The target was NAD(P)H:quinone oxidoreductase from Pseudoalteromonas.

Target sequence: MSLNIVVLYHSSHGSVEAMAHEIAESIEQQGATALLRTFVKRQAHDIVISKDDLIHCDGLAFGTPTRFGMMASQAKSFWETTSDLWLKGQLIDKPACVFSSSSSMHGGNEATLLNLSLPLLHHGMMLLGVPYDVPELLSTETGGTPYGATHVAGTNNSNVLSKDEMKICHSVGKRLAQIASKLQ

Starting minibinder sequence: GKEKVEVAEELIEKAEQIQQGNKDITLDSVEEEMSELAKEPALQKYFWRYAKAYPKLNEAQQVEKMKEALEDMKKEAEKLVAKEEAAAEQ

The predicted pose of the binder on its target:
Amino acid sequence: MSLNIVVLYHSSHGSVEAMAHEIAESIEQQGATALLRTFVKRQAHDIVISKDDLIHCDGLAFGTPTRFGMMASQAKSFWETTSDLWLKGQLIDKPACVFSSSSSMHGGNEATLLNLSLPLLHHGMMLLGVPYDVPELLSTETGGTPYGATHVAGTNNSNVLSKDEMKICHSVGKRLAQIASKLQ
Amino acid sequence: GKEKVEVAEELIEKAEQIQQGNKDITLDSVEEEMSELAKEPALQKYFWRYAKAYPKLNEAQQVEKMKEALEDMKKEAEKLVAKEEAAAEQ
């Protein structure tokens, strides 16, 4: 059976959604199934996360925009409902990674990635970074990072993912699918 | 199984009715039904690939892309039915 990898995100203006789509495409290219989920239904095509999605997933990619160096409130609210999953240890040893977007280079992407990782670590998940055999980590002048994929949305006409940001997103989905497969 | 194929066929018909000018059927209503169908893991990729294209399209183009996605979802659902039927005959 194919692996199911959840790509769980909040997106206000499409930047994080664009990253989620690129991560999902690279997961599919590895032969796994990418399940895109949101925390709330904002668009007709959104599919809202259920606890069953997490219980049955083989891996998780989790992303929100920066909010003062922290996750979006919608994500925080969801994680606060998950004490039952935590008590049963239902996410233990599942691989996970994080991603984020900001409006500026110093808008708090890396701080937000660390904040996103906290509930994952509390649930006992295996946190994956981006290794430096991804050459774009050294060459990027836009988003990065070794802590997870980021996007710098910038001013007018700089909202699209850069070439390097896209490649780093693809490396994230590829690695998550490969590690999930090895852990079977 | 066969229910997902039938739902996909019904949604294709609804998309065609939108193209034919039936104003009782809205794009959003079909998309909500597609999102329920896309909860089947094997089908979701066709739906989110459709959603990825959405911001760049007018309504007529959106309905055409929707039909393409629904046809792909139907084909995948048919494969699942065939696999289930083959397994049941073992």

All structures described here, and every gain, loss or tie in binding, were computed rather than measured.

## Mutant 1: Ser35Glu and Ala51Gly

The binder with Ser35Glu and Ala51Gly was predicted to be far weaker than the starting design. Ser35, on helix 2, had grazed the target loop at Lys41, Ala44, Asp46 and Ile47, while Ala51, on helix 3, had rested against target His45. The mutant could not be placed reliably. Glutamate may have crowded the loop, or glycine loosened its helix, but the two effects could not be separated.

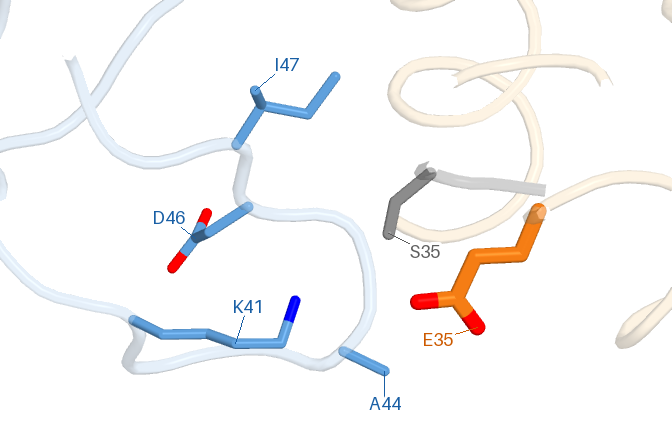
Ser35Glu near target Lys41, Ala44, Asp46 and Ile47, with the old side chain gray, the new one orange and target residues blue. Only one of the repeated predictions is pictured each time, with dashes for its possible hydrogen bonds; the text goes by what most predictions agree on, which may be fewer bonds.

## Mutant 2: Arg49Glu

Relative to the starting design, Arg49Glu was predicted to bind far worse. Arg49, on helix 3, had formed a salt bridge with target Glu25, and no convincing complex emerged after the substitution. An acid facing target Glu25 and nearby Glu28 was probably repelled.

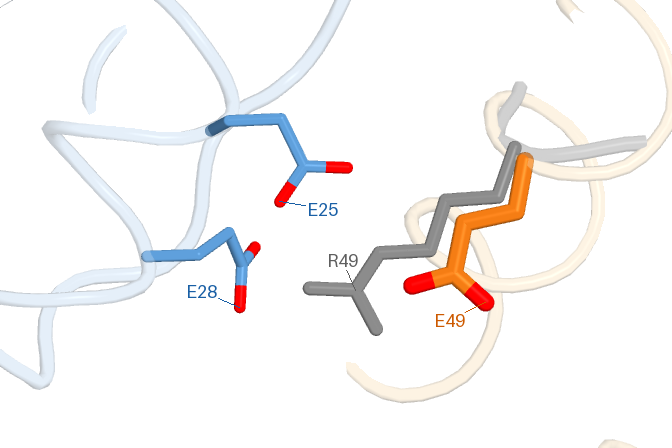
Arg49Glu laid onto the earlier design's pose, beside target Glu25 and Glu28.

## Mutant 3: Trp48Asn

The Trp48Asn mutant showed far better computed binding and became the best design so far. On helix 3, tryptophan had lain against target Ala24, Glu25, Glu28 and Leu36 and hydrogen-bonded to the backbone of target Ala34. Asparagine kept that bond and the Leu36 contact, and added a hydrogen bond to Glu28. A compact amide apparently suited this partly polar spot, where helix met strand, better than a bulky ring.

Elsewhere, binder Lys52 gained a salt bridge to target Glu25, and binder Glu32 and Phe47 reached target Lys41 and Ile47, respectively. Binder Gln44 and Lys45 gave up some contacts.

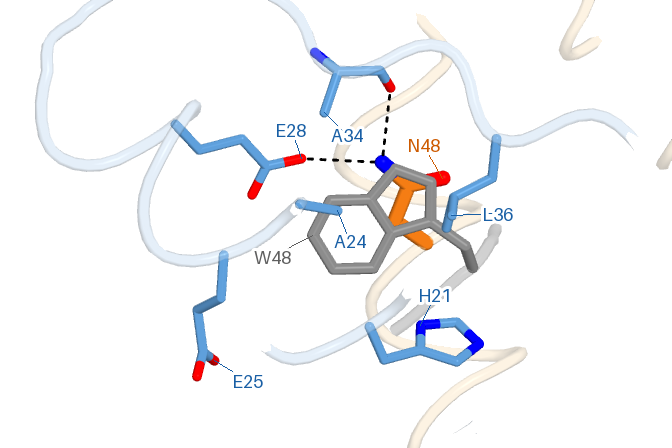
Trp48Asn among target His21, Ala24, Glu25, Glu28, Ala34 and Leu36.

## Mutant 4: Asn48Arg

Asn48Arg was expected to weaken binding sharply against the best design so far. The mutant had no dependable placement, so nothing could be seen replacing asparagine's hydrogen bonds to target Glu28 and Ala34. Despite the acids nearby, arginine was probably too long for the site.

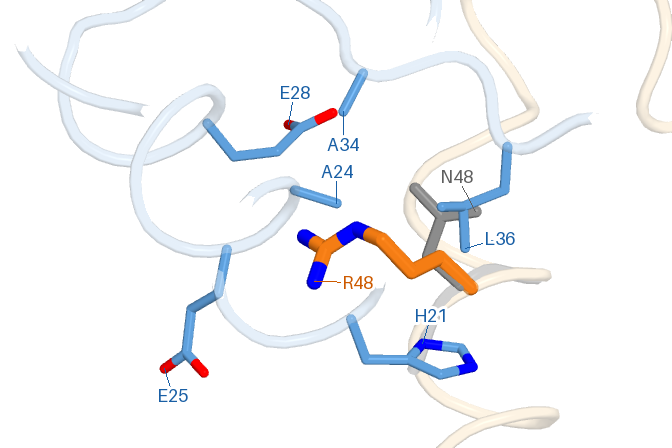
Asn48Arg among target His21, Ala24, Glu25, Glu28, Ala34 and Leu36.

## Mutant 5: Ser35Ala and Glu89Ala

The binder was changed by Ser35Ala and Glu89Ala. Predicted binding improved, and both were carried forward alongside Asn48. Alanine at binder position 35 sat against target His45 and Ile47, as serine had by this stage, and position 89, on helix 4, made no lasting target contact in either form. The contacts therefore did not explain the gain. Alanine's preference for helices could have helped at either site.

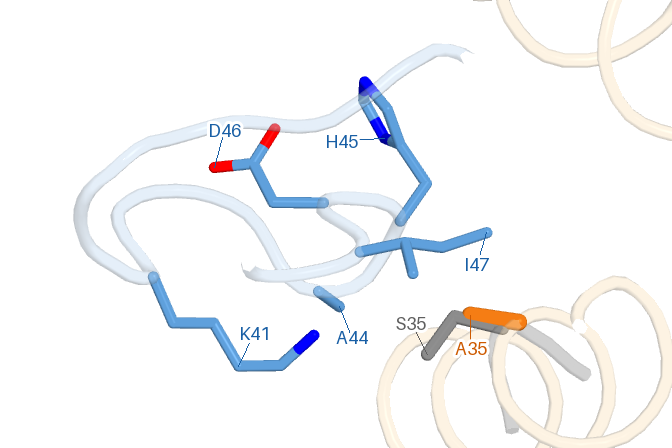
Ser35Ala facing target Lys41, Ala44, His45, Asp46 and Ile47.

## Mutant 6: Ala35Tyr

Given Ala35Tyr, the best design so far was expected to bind the target far worse. Alanine had fitted against target His45 and Ile47, whereas tyrosine gave no trustworthy complex. Helix 2 probably passed too close to the target loop to admit a ring.

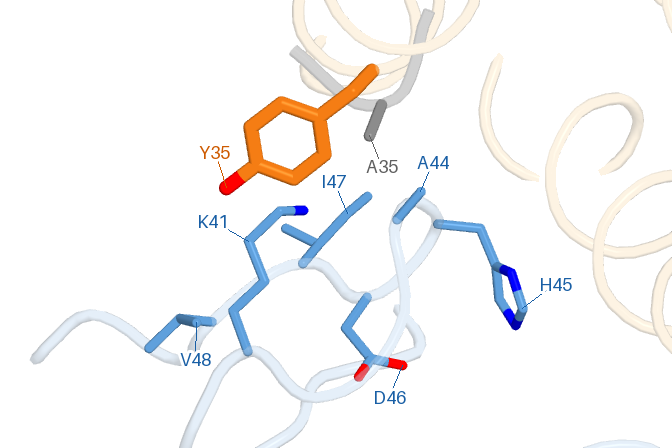
Ala35Tyr beside target Lys41, Ala44, His45, Asp46, Ile47 and Val48.

## Mutant 7: Ala51Tyr

The binder with Ala51Tyr was modelled as far weaker than the best design so far. Alanine had only brushed target His21 and His45, and tyrosine packed against both. That added contact did not account for the loss, though fitting a large ring there may have strained the rest of the interface.

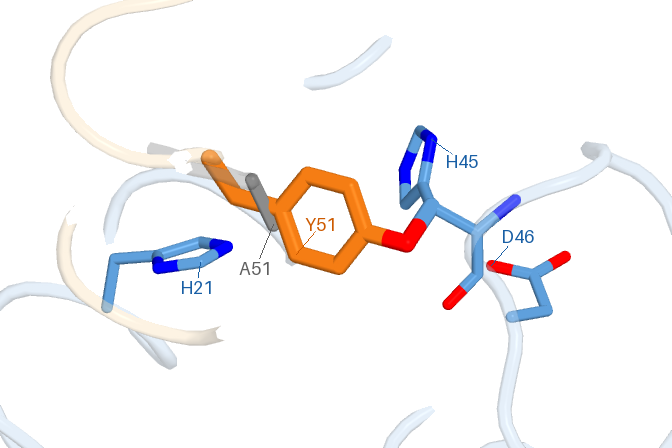
Ala51Tyr near target His21, His45 and Asp46.

## Mutant 8: Phe47Leu

Relative to the best design so far, Phe47Leu was predicted to bind better, and it was kept. Phenylalanine, on helix 3, had touched target His45 and Ile47, while leucine held only Ile47. Target His45 found new partners, packing against binder Glu31 and Tyr50 and hydrogen-bonding to Glu31. The smaller hydrophobic side chain may have let its neighbours settle around the histidine.

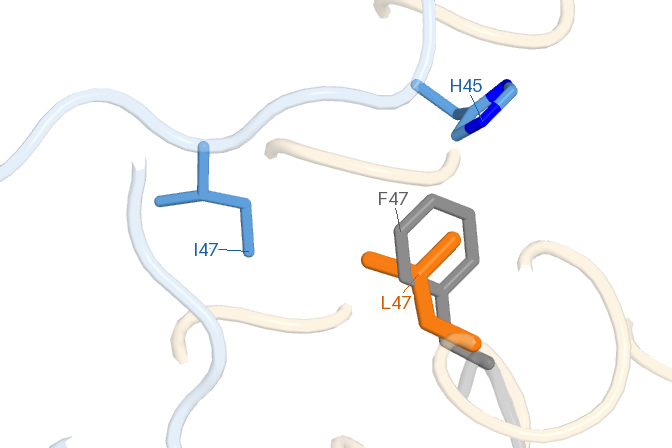
Phe47Leu beside target His45 and Ile47.

## Mutant 9: Leu47Tyr

The Leu47Tyr mutant showed far poorer computed binding, so leucine stayed. Tyrosine kept the contact with target Ile47, leaned on target His45 and hydrogen-bonded to its backbone. However, His45 lost its hydrogen bond to binder Glu31 and its packing with binder Ala35 and Tyr50. As with phenylalanine, a ring here seemed to compete with better partners for the histidine.

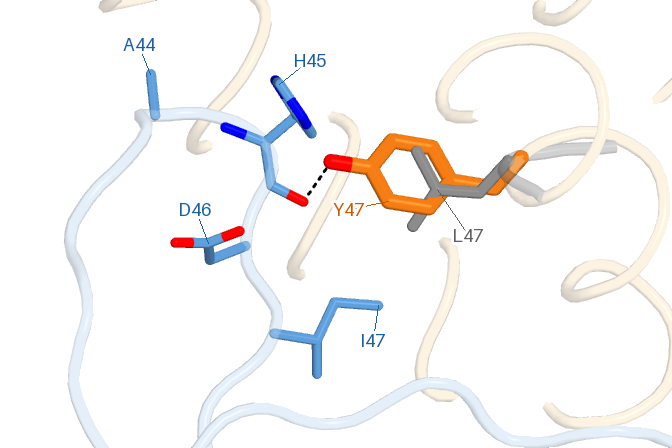
Leu47Tyr beside target Ala44, His45, Asp46 and Ile47.

## Mutant 10: Ala35Lys and Lys45Glu

Together, Ala35Lys and Lys45Glu were expected to weaken binding greatly. In the best design so far, Ala35 had rested on target His45, and Lys45, on helix 3, had skimmed target Glu28. The mutant found no reliable binding arrangement. Lysine may have crowded the loop, and glutamate may have been repelled by Glu28, but neither was tested alone.

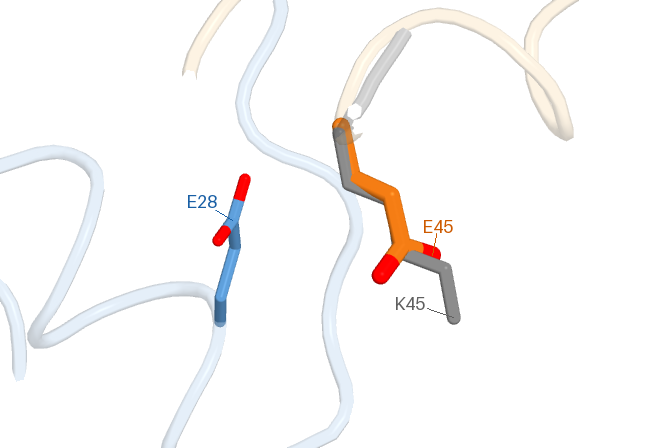
Lys45Glu laid onto the earlier design's pose, near target Glu28.

## Mutant 11: Lys45Tyr

The binder was changed by Lys45Tyr, with no net effect on predicted binding. Tyrosine lay against target Glu28, which lysine had hardly reached, and binder Arg49 gained salt bridges to target Glu25 and Glu28. These extra contacts brought no evident benefit, and the best design so far retained Lys45.

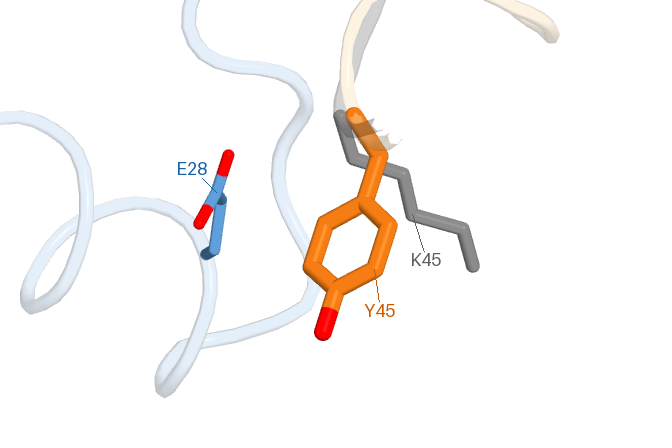
Lys45Tyr beside target Glu28.

## Mutant 12: Tyr50Ile and Lys52Gly

Given Tyr50Ile and Lys52Gly, both on helix 3, the binder was expected to bind worse than the best design so far. Tyr50 had packed against target His45, but isoleucine made no steady contact. Lys52 had lain along target His21 and Glu25 and formed salt bridges with Glu22 and Glu25, while glycine merely grazed His21. Target His45 also lost packing with binder Glu31 and Tyr54, though it gained Ala51. Either substitution could have caused the decline.

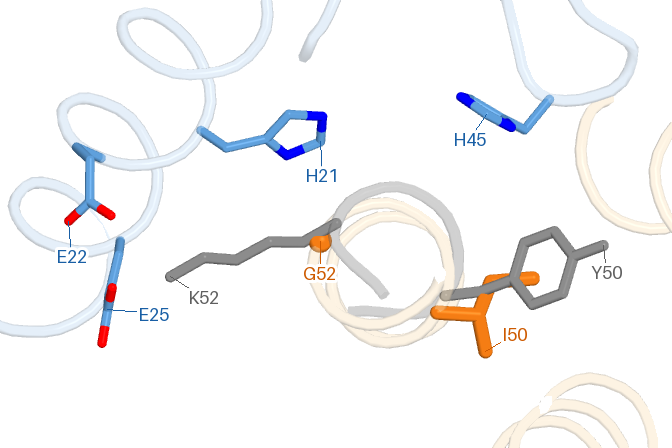
Lys52Gly and Tyr50Ile with target His21, Glu22, Glu25 and His45.

## Mutant 13: Ala38Trp

The binder with Ala38Trp was predicted to be far weaker than the best design so far. At this helix 2 position, both side chains made only glancing contact with target Ile47, and the mutant lost the packing of binder Glu32 against target Lys41. That hardly explained so large a drop. The indole may have disturbed the binder's own helix packing.

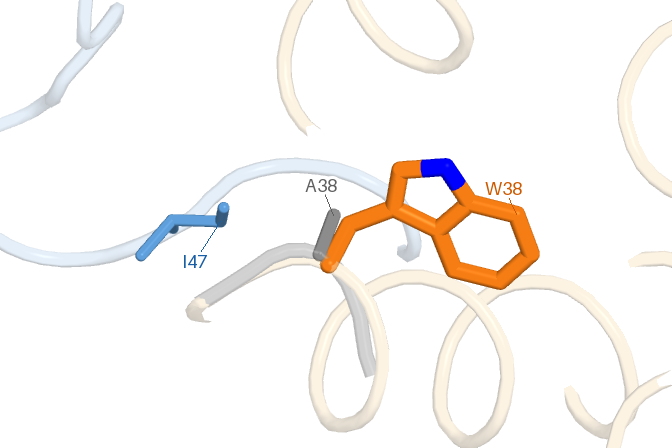
Ala38Trp near target Ile47.

## Mutant 14: Asp28Leu and Lys52Gly

Relative to the best design so far, Asp28Leu with Lys52Gly was predicted to bind worse. Leucine, on helix 2, touched target Ala44 just as aspartate had. Glycine again removed the salt bridges to target Glu22 and Glu25, and target His45 lost binder Glu31 while gaining Ala51. Two weakened mutants sharing Lys52Gly suggested that the lysine mattered, although neither isolated it.

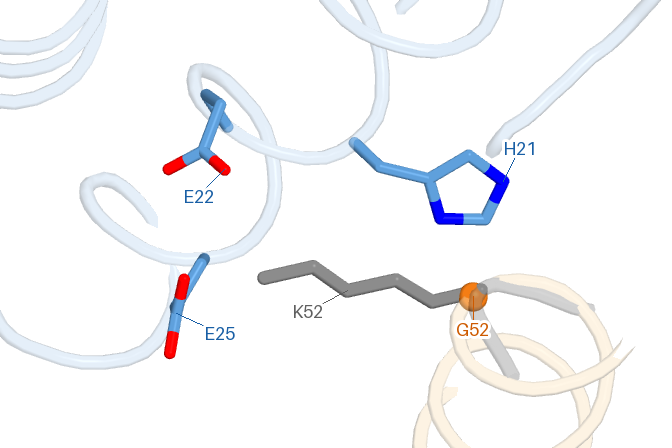
Lys52Gly facing target His21, Glu22 and Glu25.

## Mutant 15: Asn48Met

The Asn48Met mutant showed poorer modelled binding than the best design so far. Methionine packed against target Ala24 and Leu36 but could not reproduce asparagine's hydrogen bonds to target Glu28 and the Ala34 backbone. Hydrophobic contact apparently did not repay their loss.

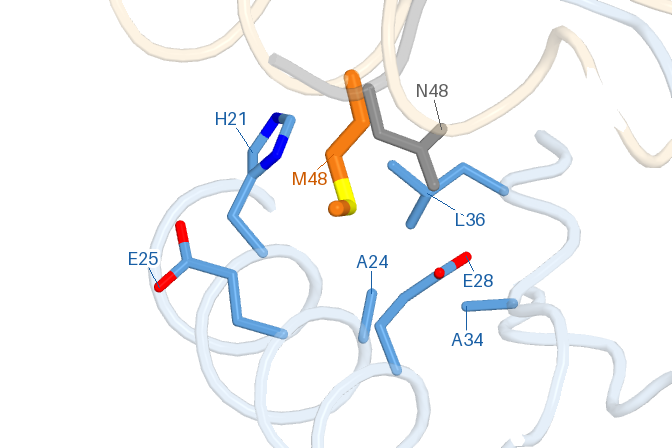
Asn48Met among target His21, Ala24, Glu25, Glu28, Ala34 and Leu36.

## Mutant 16: Lys52Arg

Lys52Arg was expected to leave binding about as it was, and lysine was retained. Arginine preserved the salt bridges to target Glu22 and Glu25 and the contact with target His21, losing only the packing against Glu25. A positive charge on a long side chain seemed to be what counted.

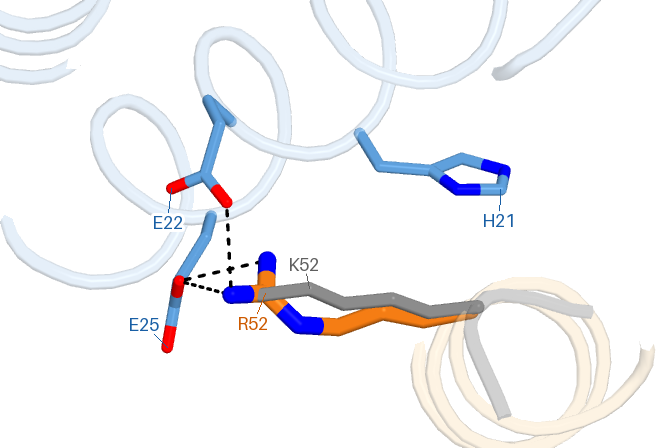
Lys52Arg facing target His21, Glu22 and Glu25.

## Mutant 17: Asn48Gln

The binder was changed by Asn48Gln, and predicted binding fell below that of the best design so far. Glutamine still touched target Leu36 and bonded to the Ala34 backbone, but it traded the hydrogen bond to target Glu28 for one to the Leu36 backbone. The extra methylene probably carried the amide past its most favorable position.

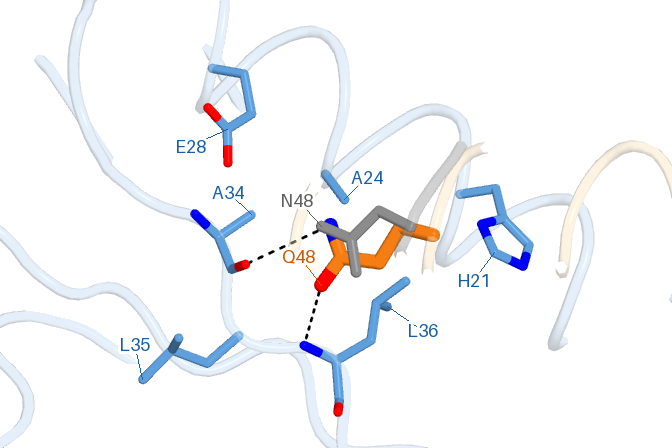
Asn48Gln among target His21, Ala24, Glu28, Ala34, Leu35 and Leu36.

## The overall best design

The best design was mutant 8, which carried Ser35Ala, Phe47Leu, Trp48Asn and Glu89Ala. It was predicted to bind far better than the start, with a confidently modelled interface.

Final sequence: GKEKVEVAEELIEKAEQIQQGNKDITLDSVEEEMAELAKEPALQKYLNRYAKAYPKLNEAQQVEKMKEALEDMKKEAEKLVAKEEAAAAQ

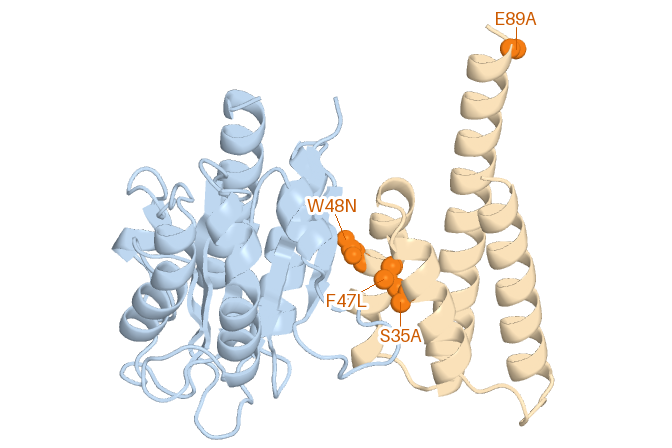
The final complex, with the target pale blue, the binder pale orange and side chains that differ from the start as orange spheres.

## What this target wanted from a binder

Helices 2 and 3 carried the interface. The predictions most clearly favored asparagine at binder position 48, whose short amide reached both target Glu28 and the Ala34 backbone. Tryptophan, arginine, methionine and even glutamine did worse. Opposite target Glu22 and Glu25, they favored lysine or arginine at binder position 52.

Along the target loop, the predictions favored modest side chains on the binder: leucine at 47 against target Ile47, and alanine at 35, 38 and 51. This arrangement let binder Glu31, Ala35, Tyr50 and Tyr54 surround target His45. Binder Asp28, Glu32 and Lys39 also lined the loop, and Gln44 hydrogen-bonded to target Arg37, though none of these four was tested on its own.

The predictions argued against aromatic rings at binder positions 35, 38, 47 and 51, and against an acid at 49, facing the target's acidic helix. Larger side chains sometimes added contacts without improving computed binding, so a close fit with well-placed polar groups appeared to matter more than bulk.